# Reading a nanobody interface with RsfS, variant by variant

Our target was the ribosomal silencing factor RsfS, from the Terrabacteria group.

Target sequence: MTSREKALAIARAAEAKKAADVVILDMEGLTLIADYFVICHGQNPIHVRAIADGVEEDLAEQGQMPSHREGYDAARWVLLDFDDVVLHVFLAAEREYYALERLWGDARRLELESLPGS

Starting nanobody, numbered sequentially rather than by an antibody scheme: QVQLQESGGGLVQPGSSLRLSCAASGFHFEFYDMHWVRQAPGKGPEWVSSISALRGTTNYATSVKGRFSISRDNPSKTLYLQMNSLRPEDSAVYYCARGDLGDTSIYSTDFKYRGQGTQVTVSS

Modelled complex:
């Protein structure tokens, strides 16, 4: 699985759990953290945890496990580290406050629907 | 594994300057607010300064404001504390500390992750 394919799979898994405003940032050449960030938010802590759980479960079925998970208990900002792709699941207020998309505003956005149809 | 390593302490005269460093590893340093906390012998810990993740917003205890300057270098994963116009009451072990992801608390002295500390002694 390429980094791009992993980022798309993570984003689709988050959407399946009704994550809001799923964005994929191409971080190559911008940071050493990862090749892609996937950023989304949930409506409340229970929803944030459900998104994180759903992504972890879906990616595990594809043989992809996170190297670590942070922020799960407070569920204000959950980070799932899939090595070359990092998933950020925020509460809406925390997403606005940290504004990762604005910080890396010159990153290219990967289109979530890369296949024809629908 | 989160690791924090302080350095740069020493024995100095009043009015001197020191720069403390804290080398971080084992986590994505860029996403965490970072803090300095100090503890003098026989006293409780005292919050000194914080610098926010991402934006780099700084906050200081009133006892050090105008004399100390906190900074960070995300590429080298290093936190700094520049201490100017040192006084005997600044003598303490200085710890760098990290909170939980998304924790924006300041004034705290009870962080889950801190280093071993570096001794600063200001002798008159």
């Amino acid at each position: 699985m390429t980094s791009r394919e992993k980022a798309l799979a993570i984003a689709r898994a988050a959407e399946a759990k009704k994550a809001a405003d799923v964005v994929i940032l191409d971080m190559e050449g911008l940071t050493l953290i990862a090749d892609y960030f996937v950023i989304c938010h949930g409506q409340n802590p229970i929803h944030v945890r459900a998104i994180a759980d759903g992504v972890e479960e879906d990616l595990a079925e594809q043989g992809q496990m996170p190297s670590h998970r942070e922020g799960y208990d407070a569920a204000r900002w959950v980070l799932l580290d899939f090595d070359d792709v990092v998933l950020h699941v925020f509460l809406a207020a925390e997403r606005e406050y940290y504004a990762l998309e604005r910080l890396w505003g010159d990153a290219r956005r990967l289109e979530l629907e890369s296949l024809p149809g629908s | 594994q989160v690791q924090l390593q302080e350095s740069g302490g020493g024995l100095v005269q009043p009015g001197s300057s020191l720069r403390l460093s804290c080398a971080a590893s084992g986590f994505h340093f860029e996403f965490y607010d970072m803090h300095w906390v100090r503890q003098a012998p026989g006293k409780g810990p005292e919050w000194v300064s914080s610098i926010s993740a991402l934006r780099g917003t700084t906050n200081y205890a009133t006892s050090v404001k105008g004399r100390f300057s906190i900074s960070r270098d995300n590429p080298s994963k290093t936190l700094y504390l520049q201490m100017n116009s040192l006084r005997p009451e600044d003598s303490a072990v200085y710890y760098c500390a990290r909170g939980d992801l998304g924790d924006t608390s300041i004034y705290s002295t009870d962080f889950k992750y801190r280093g071993q500390g570096t001794q600063v002694t200001v002798s008159s």

None of these binders was made or assayed, so every structure and outcome here is a prediction.

## 1. F31->Y + L54->F

Let's begin with two hydrophobic binder residues. F31, in CDR1, nestled among target I33, F37, W77, L79, H88 and W104, while L54, in CDR2, lay against target Y98, L100 and L103. One replacement added a hydroxyl, the other a ring.

Together they were predicted to weaken binding greatly, and no reliable bound structure emerged. Burying a hydroxyl or crowding the leucine's site could have been responsible, but this pair could not tell us which.

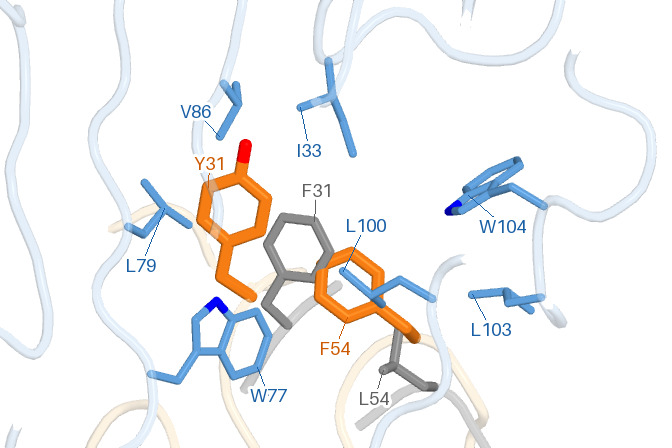
F31->Y + L54->F near target I33, W77, L79, L100, L103 and W104, with old side chains gray, new ones orange and target residues blue. Here and below, any dashes link polar atoms that lie close in one sampled model; the text counts only contacts that most of the models share.

## 2. Y32->L

Next door in CDR1, Y32 made a hydrogen bond to target E70. Leucine took away both its ring and its hydroxyl.

This variant ranked far worse than our template, the starting design. Its placement on the target was uncertain, but a branched aliphatic group was plausibly a poor substitute for a flat ring beside E70.

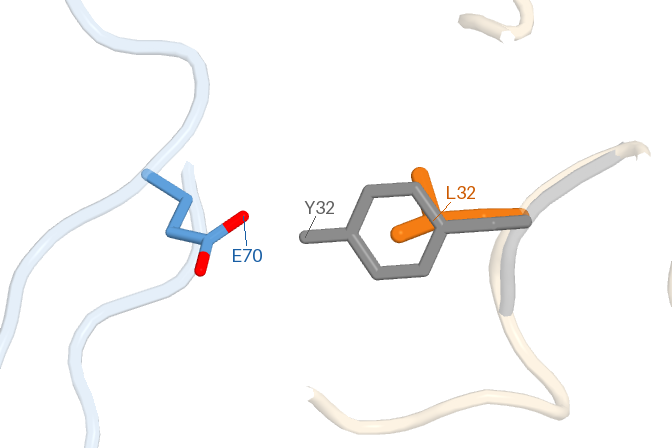
Y32->L beside target E70, overlaid on the template's pose.

## 3. Y32->F

What about keeping the ring? Phenylalanine removed only the hydroxyl that Y32 offered to target E70.

The modelled interaction got weaker, though less severely than with leucine. Again there was no trustworthy pose. The comparison suggested that the ring had value of its own, and that the hydrogen bond helped in this template.

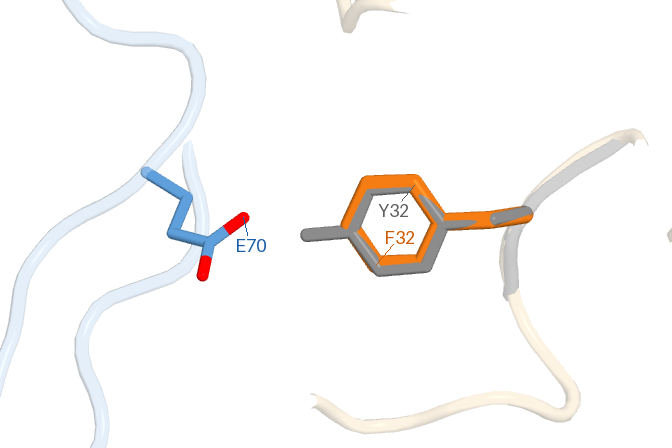
Y32->F superimposed on the template's pose, with target E70.

## 4. R98->K

Target E70 also formed a salt bridge with binder R98, in CDR3. Lysine preserved the positive charge on a shorter side chain.

The replacement was predicted to destabilize the complex, leaving its geometry unresolved. Charge alone was apparently insufficient: arginine's reach and broad guanidinium group may have suited this carboxylate better.

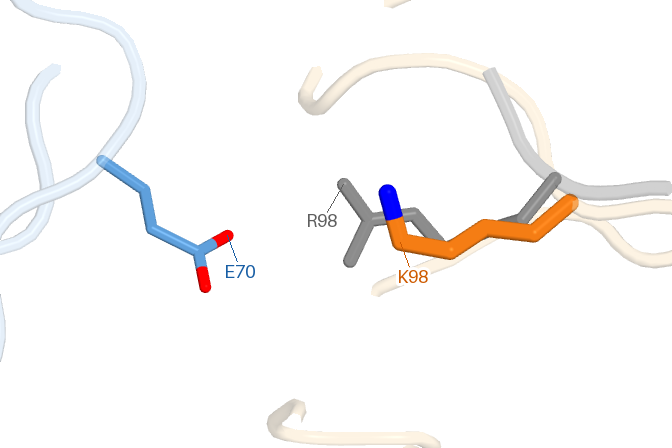
R98->K next to target E70.

## 5. L101->R

Further along CDR3, L101 rested on E70, W77 and L79, all in the target's strands. Arginine brought a positive charge near that glutamate.

It was predicted to be highly damaging, and the binder could not be placed with confidence. The likely lesson was that this position needed to fit against nonpolar W77 and L79, whatever attraction E70 might offer.

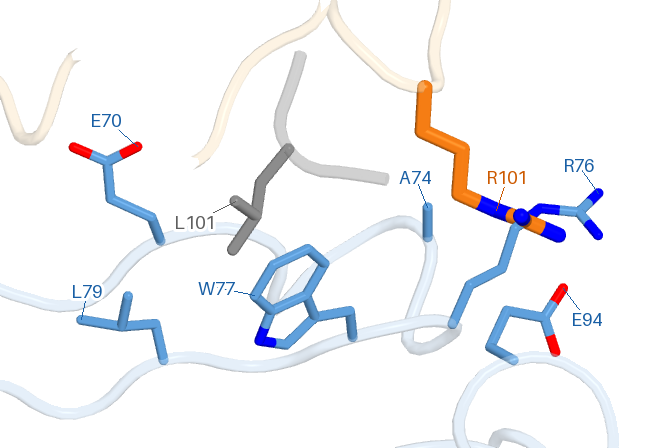
L101->R laid onto the template's pose, among target residues including E70, R76, W77 and L79.

## 6. L101->I

Now consider an isomer at the same spot. Isoleucine presented target E70, W77 and L79 with leucine's size and hydrophobicity, but branched closer to the backbone.

The variant ranked worse, although it fell less far than the arginine version. With no dependable structure, we could only infer that shape mattered here as well as oiliness.

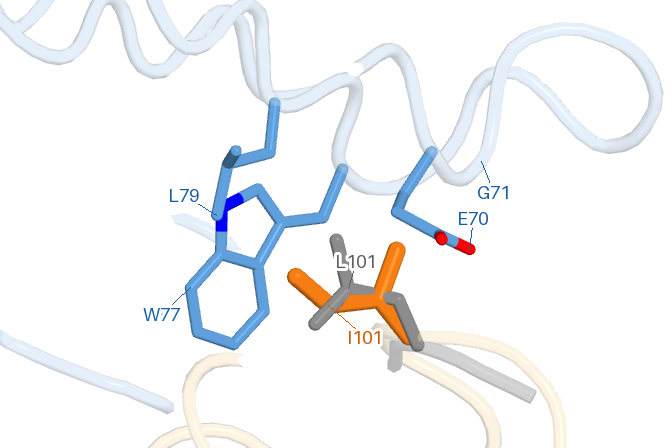
L101->I with target E70, G71, W77 and L79.

## 7. H28->P + E30->I

Back in CDR1, H28 and E30 both touched target I33, and H28 also hydrogen-bonded to target D81. Both positions became nonpolar.

The pair was predicted to weaken binding, and no new contacts could be assigned. Proline cannot donate histidine's hydrogen bond and restricts the backbone, which offered one explanation, but this variant alone did not separate the replacements.

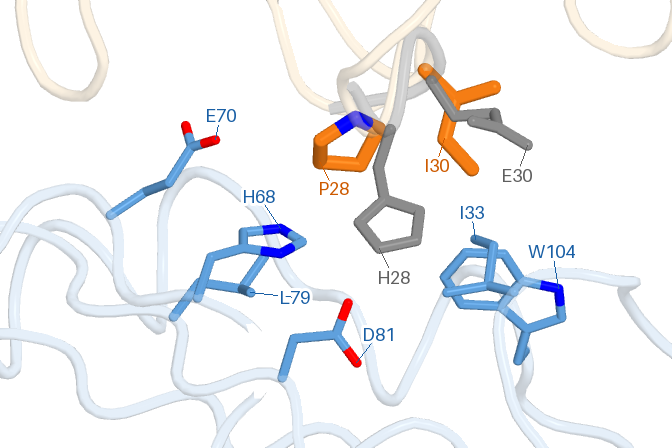
H28->P + E30->I overlaid on the template's pose, near target I33, L79, D81 and W104.

## 8. F31->Y + G102->A

Here the tyrosine returned to F31's largely hydrophobic site around target F37, L79 and W104. Its partner replacement added a methyl group to G102, in CDR3, whose backbone hydrogen-bonded to target Y98.

The modelled interaction became much weaker, with no convincing arrangement of the chains. Both variants carrying Y31 had now fared badly, which cast suspicion on the hydroxyl without isolating it. Alanine might also have strained the loop.

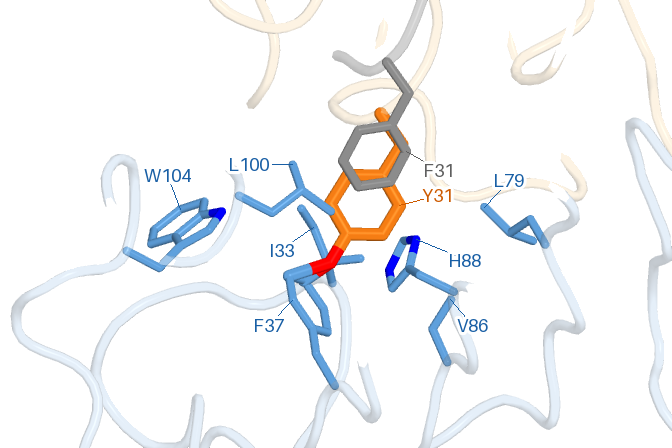
F31->Y surrounded by target residues including I33, F37, L79, H88 and W104.

## 9. T104->D

Binder T104, in CDR3, leaned on Y97 in a target helix. Aspartate exchanged its small neutral side chain for a charged one.

This was predicted to destabilize the complex severely. The bound geometry was unclear, but a carboxylate is costly to strip of water, and an aromatic neighbour probably offered little in return.

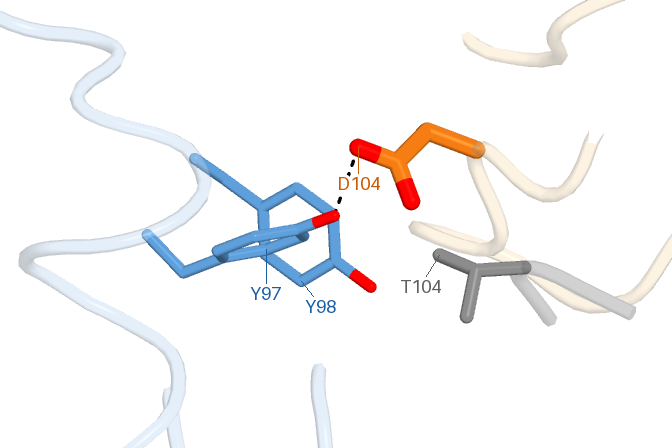
T104->D beside target Y97 and Y98.

## 10. L54->Y

We return to CDR2, where L54 met the helical target residues Y98, L100 and L103. This time it alone changed, to tyrosine.

The variant ranked far below the template and yielded no credible pose. A long, rigid ring may have been too bulky for a patch that accommodated leucine, a reading consistent with the earlier phenylalanine variant.

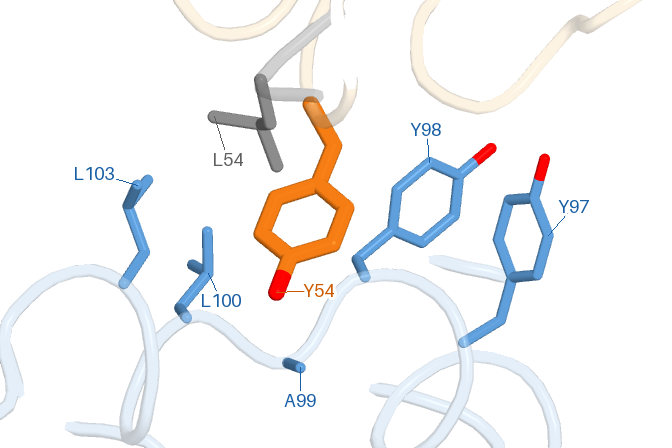
L54->Y with target Y97, Y98, A99, L100 and L103.

## 11. L101->G + T104->D

These CDR3 replacements removed the L101 side chain from target E70, W77 and L79, and put aspartate where T104 had touched target Y97.

Predicted binding weakened sharply, and the binder's position was left in doubt. The aspartate had been very damaging by itself, so we could not judge glycine's share, although losing leucine's packing was unlikely to help.

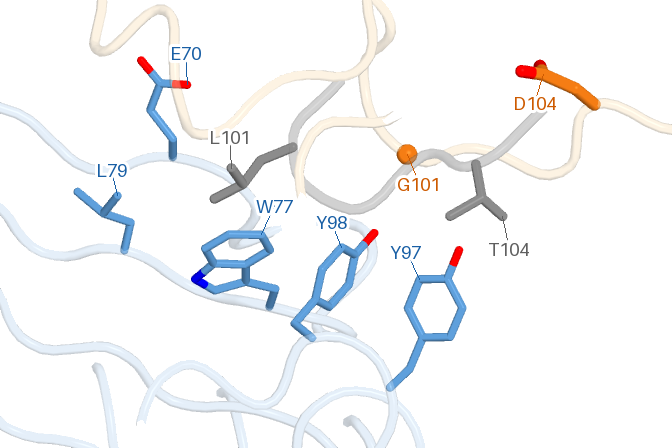
L101->G + T104->D on the template's pose, with target E70, W77, L79, Y97 and Y98.

## 12. R98->G + G102->R

In effect, this pair moved an arginine along CDR3. It left position 98, with its salt bridge to target E70, and replaced the glycine whose backbone bonded to target Y98.

The exchange was predicted to be strongly damaging. No reliable model showed why, though losing the salt bridge and reshaping the loop were both reasonable suspects. Our template was still the starting design.

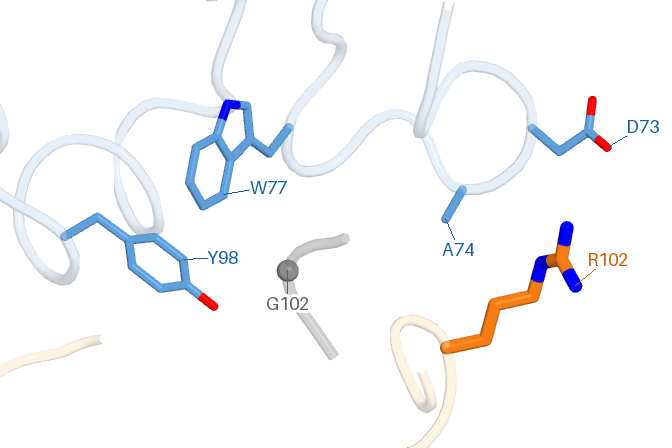
G102->R superimposed on the template's pose, near target D73, A74, W77 and Y98.

## 13. E30->I

In CDR1, E30 held a charged side chain against nonpolar target I33. Here it became isoleucine, with binder H28 left in place.

This replacement was predicted to strengthen binding greatly, and the variant became the template. I30 settled against target W104, while binder F31 gained a contact with target L100. Removing a charge from the rim of a hydrophobic patch probably let the loop sit more comfortably.

Think back to variant 7, which carried this same isoleucine. The comparison now pointed to H28->P as the damaging half of that pair.

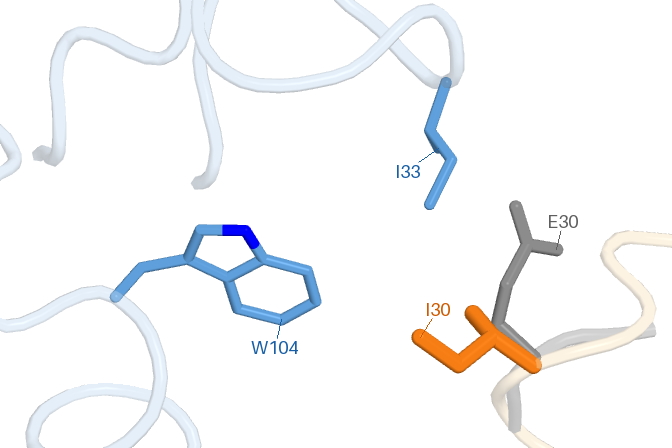
E30->I with target I33 and W104.

## 14. G26->N + Y32->F

On the I30 template, two more CDR1 positions changed. G26 only grazed target H68, and Y32 still hydrogen-bonded to target E70.

The pair was predicted to stabilize the complex, and both replacements were carried forward. N26 remained at the fringe of H68, F32 laid its ring against E70, and binder T104 lost its contact with target Y97.

Remember that Y32->F alone had ranked worse in the starting design. Its effect may have depended on I30, or N26 may have outweighed its cost, perhaps by shaping the loop. The contacts did not explain the gain, and neither replacement could claim it alone.

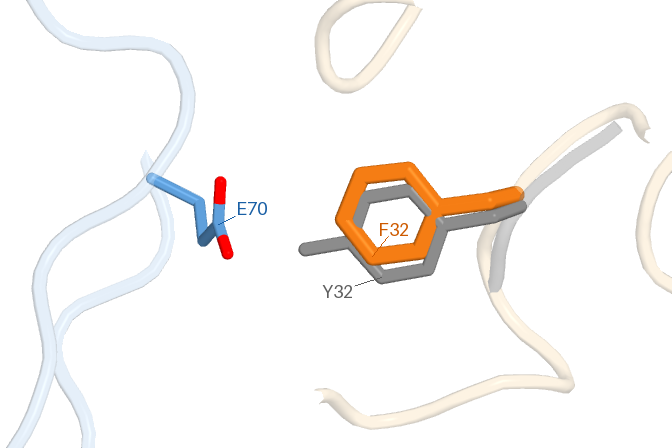
Y32->F alongside target E70.

## 15. F32->R

The binder's new F32 rested against negatively charged target E70. What would arginine do there?

It ranked far worse than the template. Yet the salt bridge to E70 did form. Binder D33 also gained a hydrogen bond to target Y98, binder A53 touched that same tyrosine, and T104 regained target Y97. Meanwhile, binder H28 lost target L79, and G102 lost its backbone hydrogen bond to target Y98.

Accommodating arginine seemed to have rearranged the interface, trading the ring and other useful contacts for less valuable ones. So an attractive new contact did not guarantee a better design.

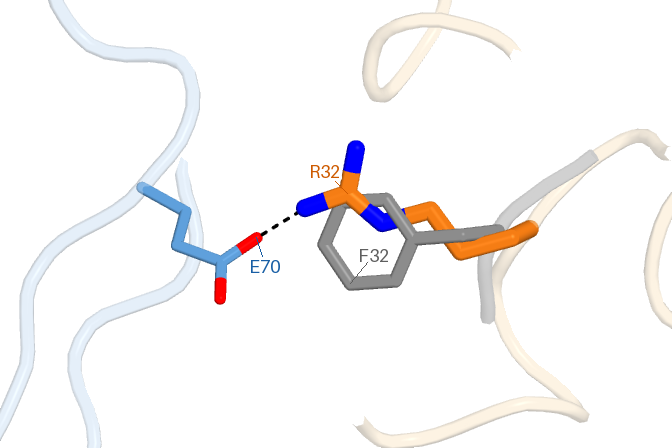
F32->R next to target E70.

## 16. I30->L + L54->F

In the current template, binder I30 only brushed target I33, while L54 still sat against target Y98, L100 and L103. They became leucine and phenylalanine, respectively.

The modelled interaction got far weaker. L30 nevertheless contacted target I33 and W104, and F54 reached target W77 and W104, keeping L100 and L103 but leaving Y98. This broader packing did not account for the decline. Every variant with a ring at position 54 had ranked far worse, making F54 the likelier culprit, though L30 was never tried alone.

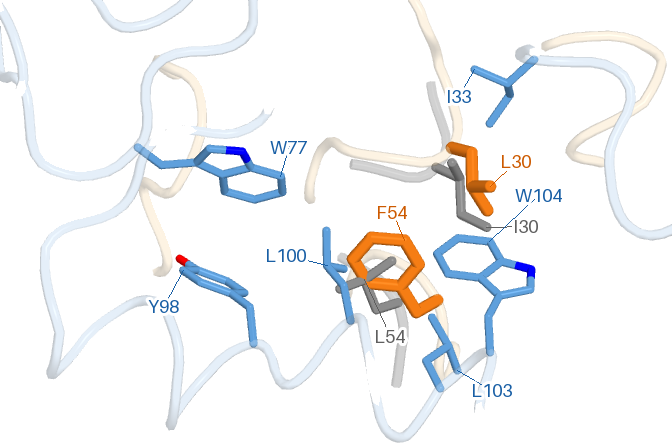
I30->L + L54->F among target I33, W77, Y98, L100, L103 and W104.

## 17. H28->F

Binder H28 lay against target I33 and L79 while hydrogen-bonding to target D81. Phenylalanine kept a ring in this part of CDR1, but a larger one without nitrogens.

The change was predicted to destabilize the complex markedly, and no well-defined pose remained. As with proline, the side chain could no longer bond to D81. Histidine probably suited this boundary because it could serve nonpolar and acidic neighbours at once.

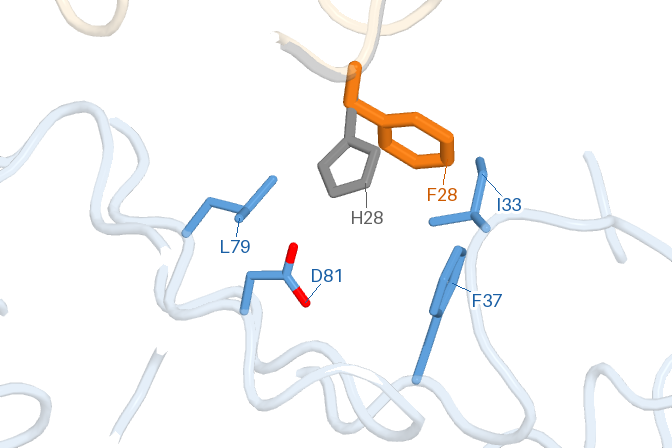
H28->F overlaid on the template's pose, with target I33, F37, L79 and D81.

## 18. D103->K

D103, in CDR3, made only glancing contact with target R76 and Y98. Lysine reversed its charge.

The replacement was predicted to be very damaging, and the docking became uncertain. Such light contacts hardly explained so large an effect. Lysine may have been repelled by R76, or the aspartate may have helped hold CDR3 in shape.

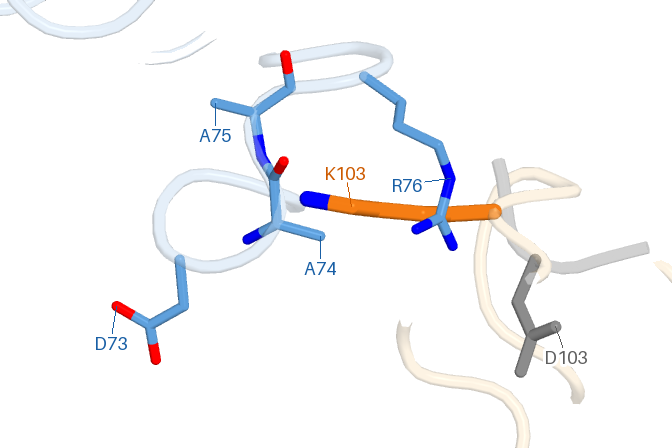
D103->K laid onto the template's pose, beside target D73, A74, A75 and R76.

## What the predictions favored

The best-ranked design was variant 14, carrying G26->N + E30->I + Y32->F. It ranked far better than the start, and its interface was predicted with moderate confidence.

Final sequence: QVQLQESGGGLVQPGSSLRLSCAASNFHFIFFDMHWVRQAPGKGPEWVSSISALRGTTNYATSVKGRFSISRDNPSKTLYLQMNSLRPEDSAVYYCARGDLGDTSIYSTDFKYRGQGTQVTVSS

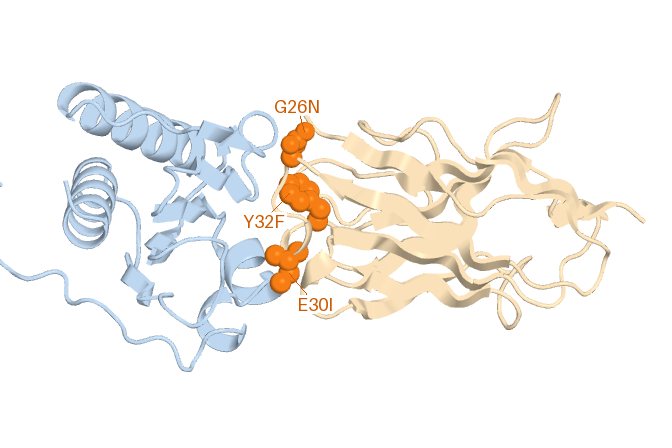
The whole final complex, with the target pale blue, the binder pale orange and the side chains from G26->N + E30->I + Y32->F as orange spheres.

So what did RsfS want from a binder? Above all, the predictions favored well-fitted hydrophobic side chains. Binder F31 occupied the site formed by target I33, F37, W77, L79, H88, L100 and W104. Leucine suited binder position 54, against target Y98, L100 and L103, and position 101, against target E70, W77 and L79. At the rim, isoleucine in place of glutamate at binder position 30 gave the clearest gain, even though its direct contact ended up slight.

Around that core, the favored design kept specific polar links: binder H28 to target D81, binder R98 to target E70, and the backbone of binder G102 to target Y98. Binder R55 bonded to the backbone of target Y97, but lay near the like-charged target R102 and was never varied. Binder position 32 did best with an aromatic ring, with phenylalanine appearing alongside N26 and I30 in the top design.

As for what to avoid on the binder, the predictions argued against rings at 54, leucine or arginine at 32, positive charge at 101 or 103, aspartate at 104, and losing the hydrogen-bonding side chain at 28. Tyrosine at 31 and replacements of G102 were suspect, though seen only in pairs. Even R98->K and L101->I ranked worse, suggesting that this target asked for a matching shape as well as matching chemistry.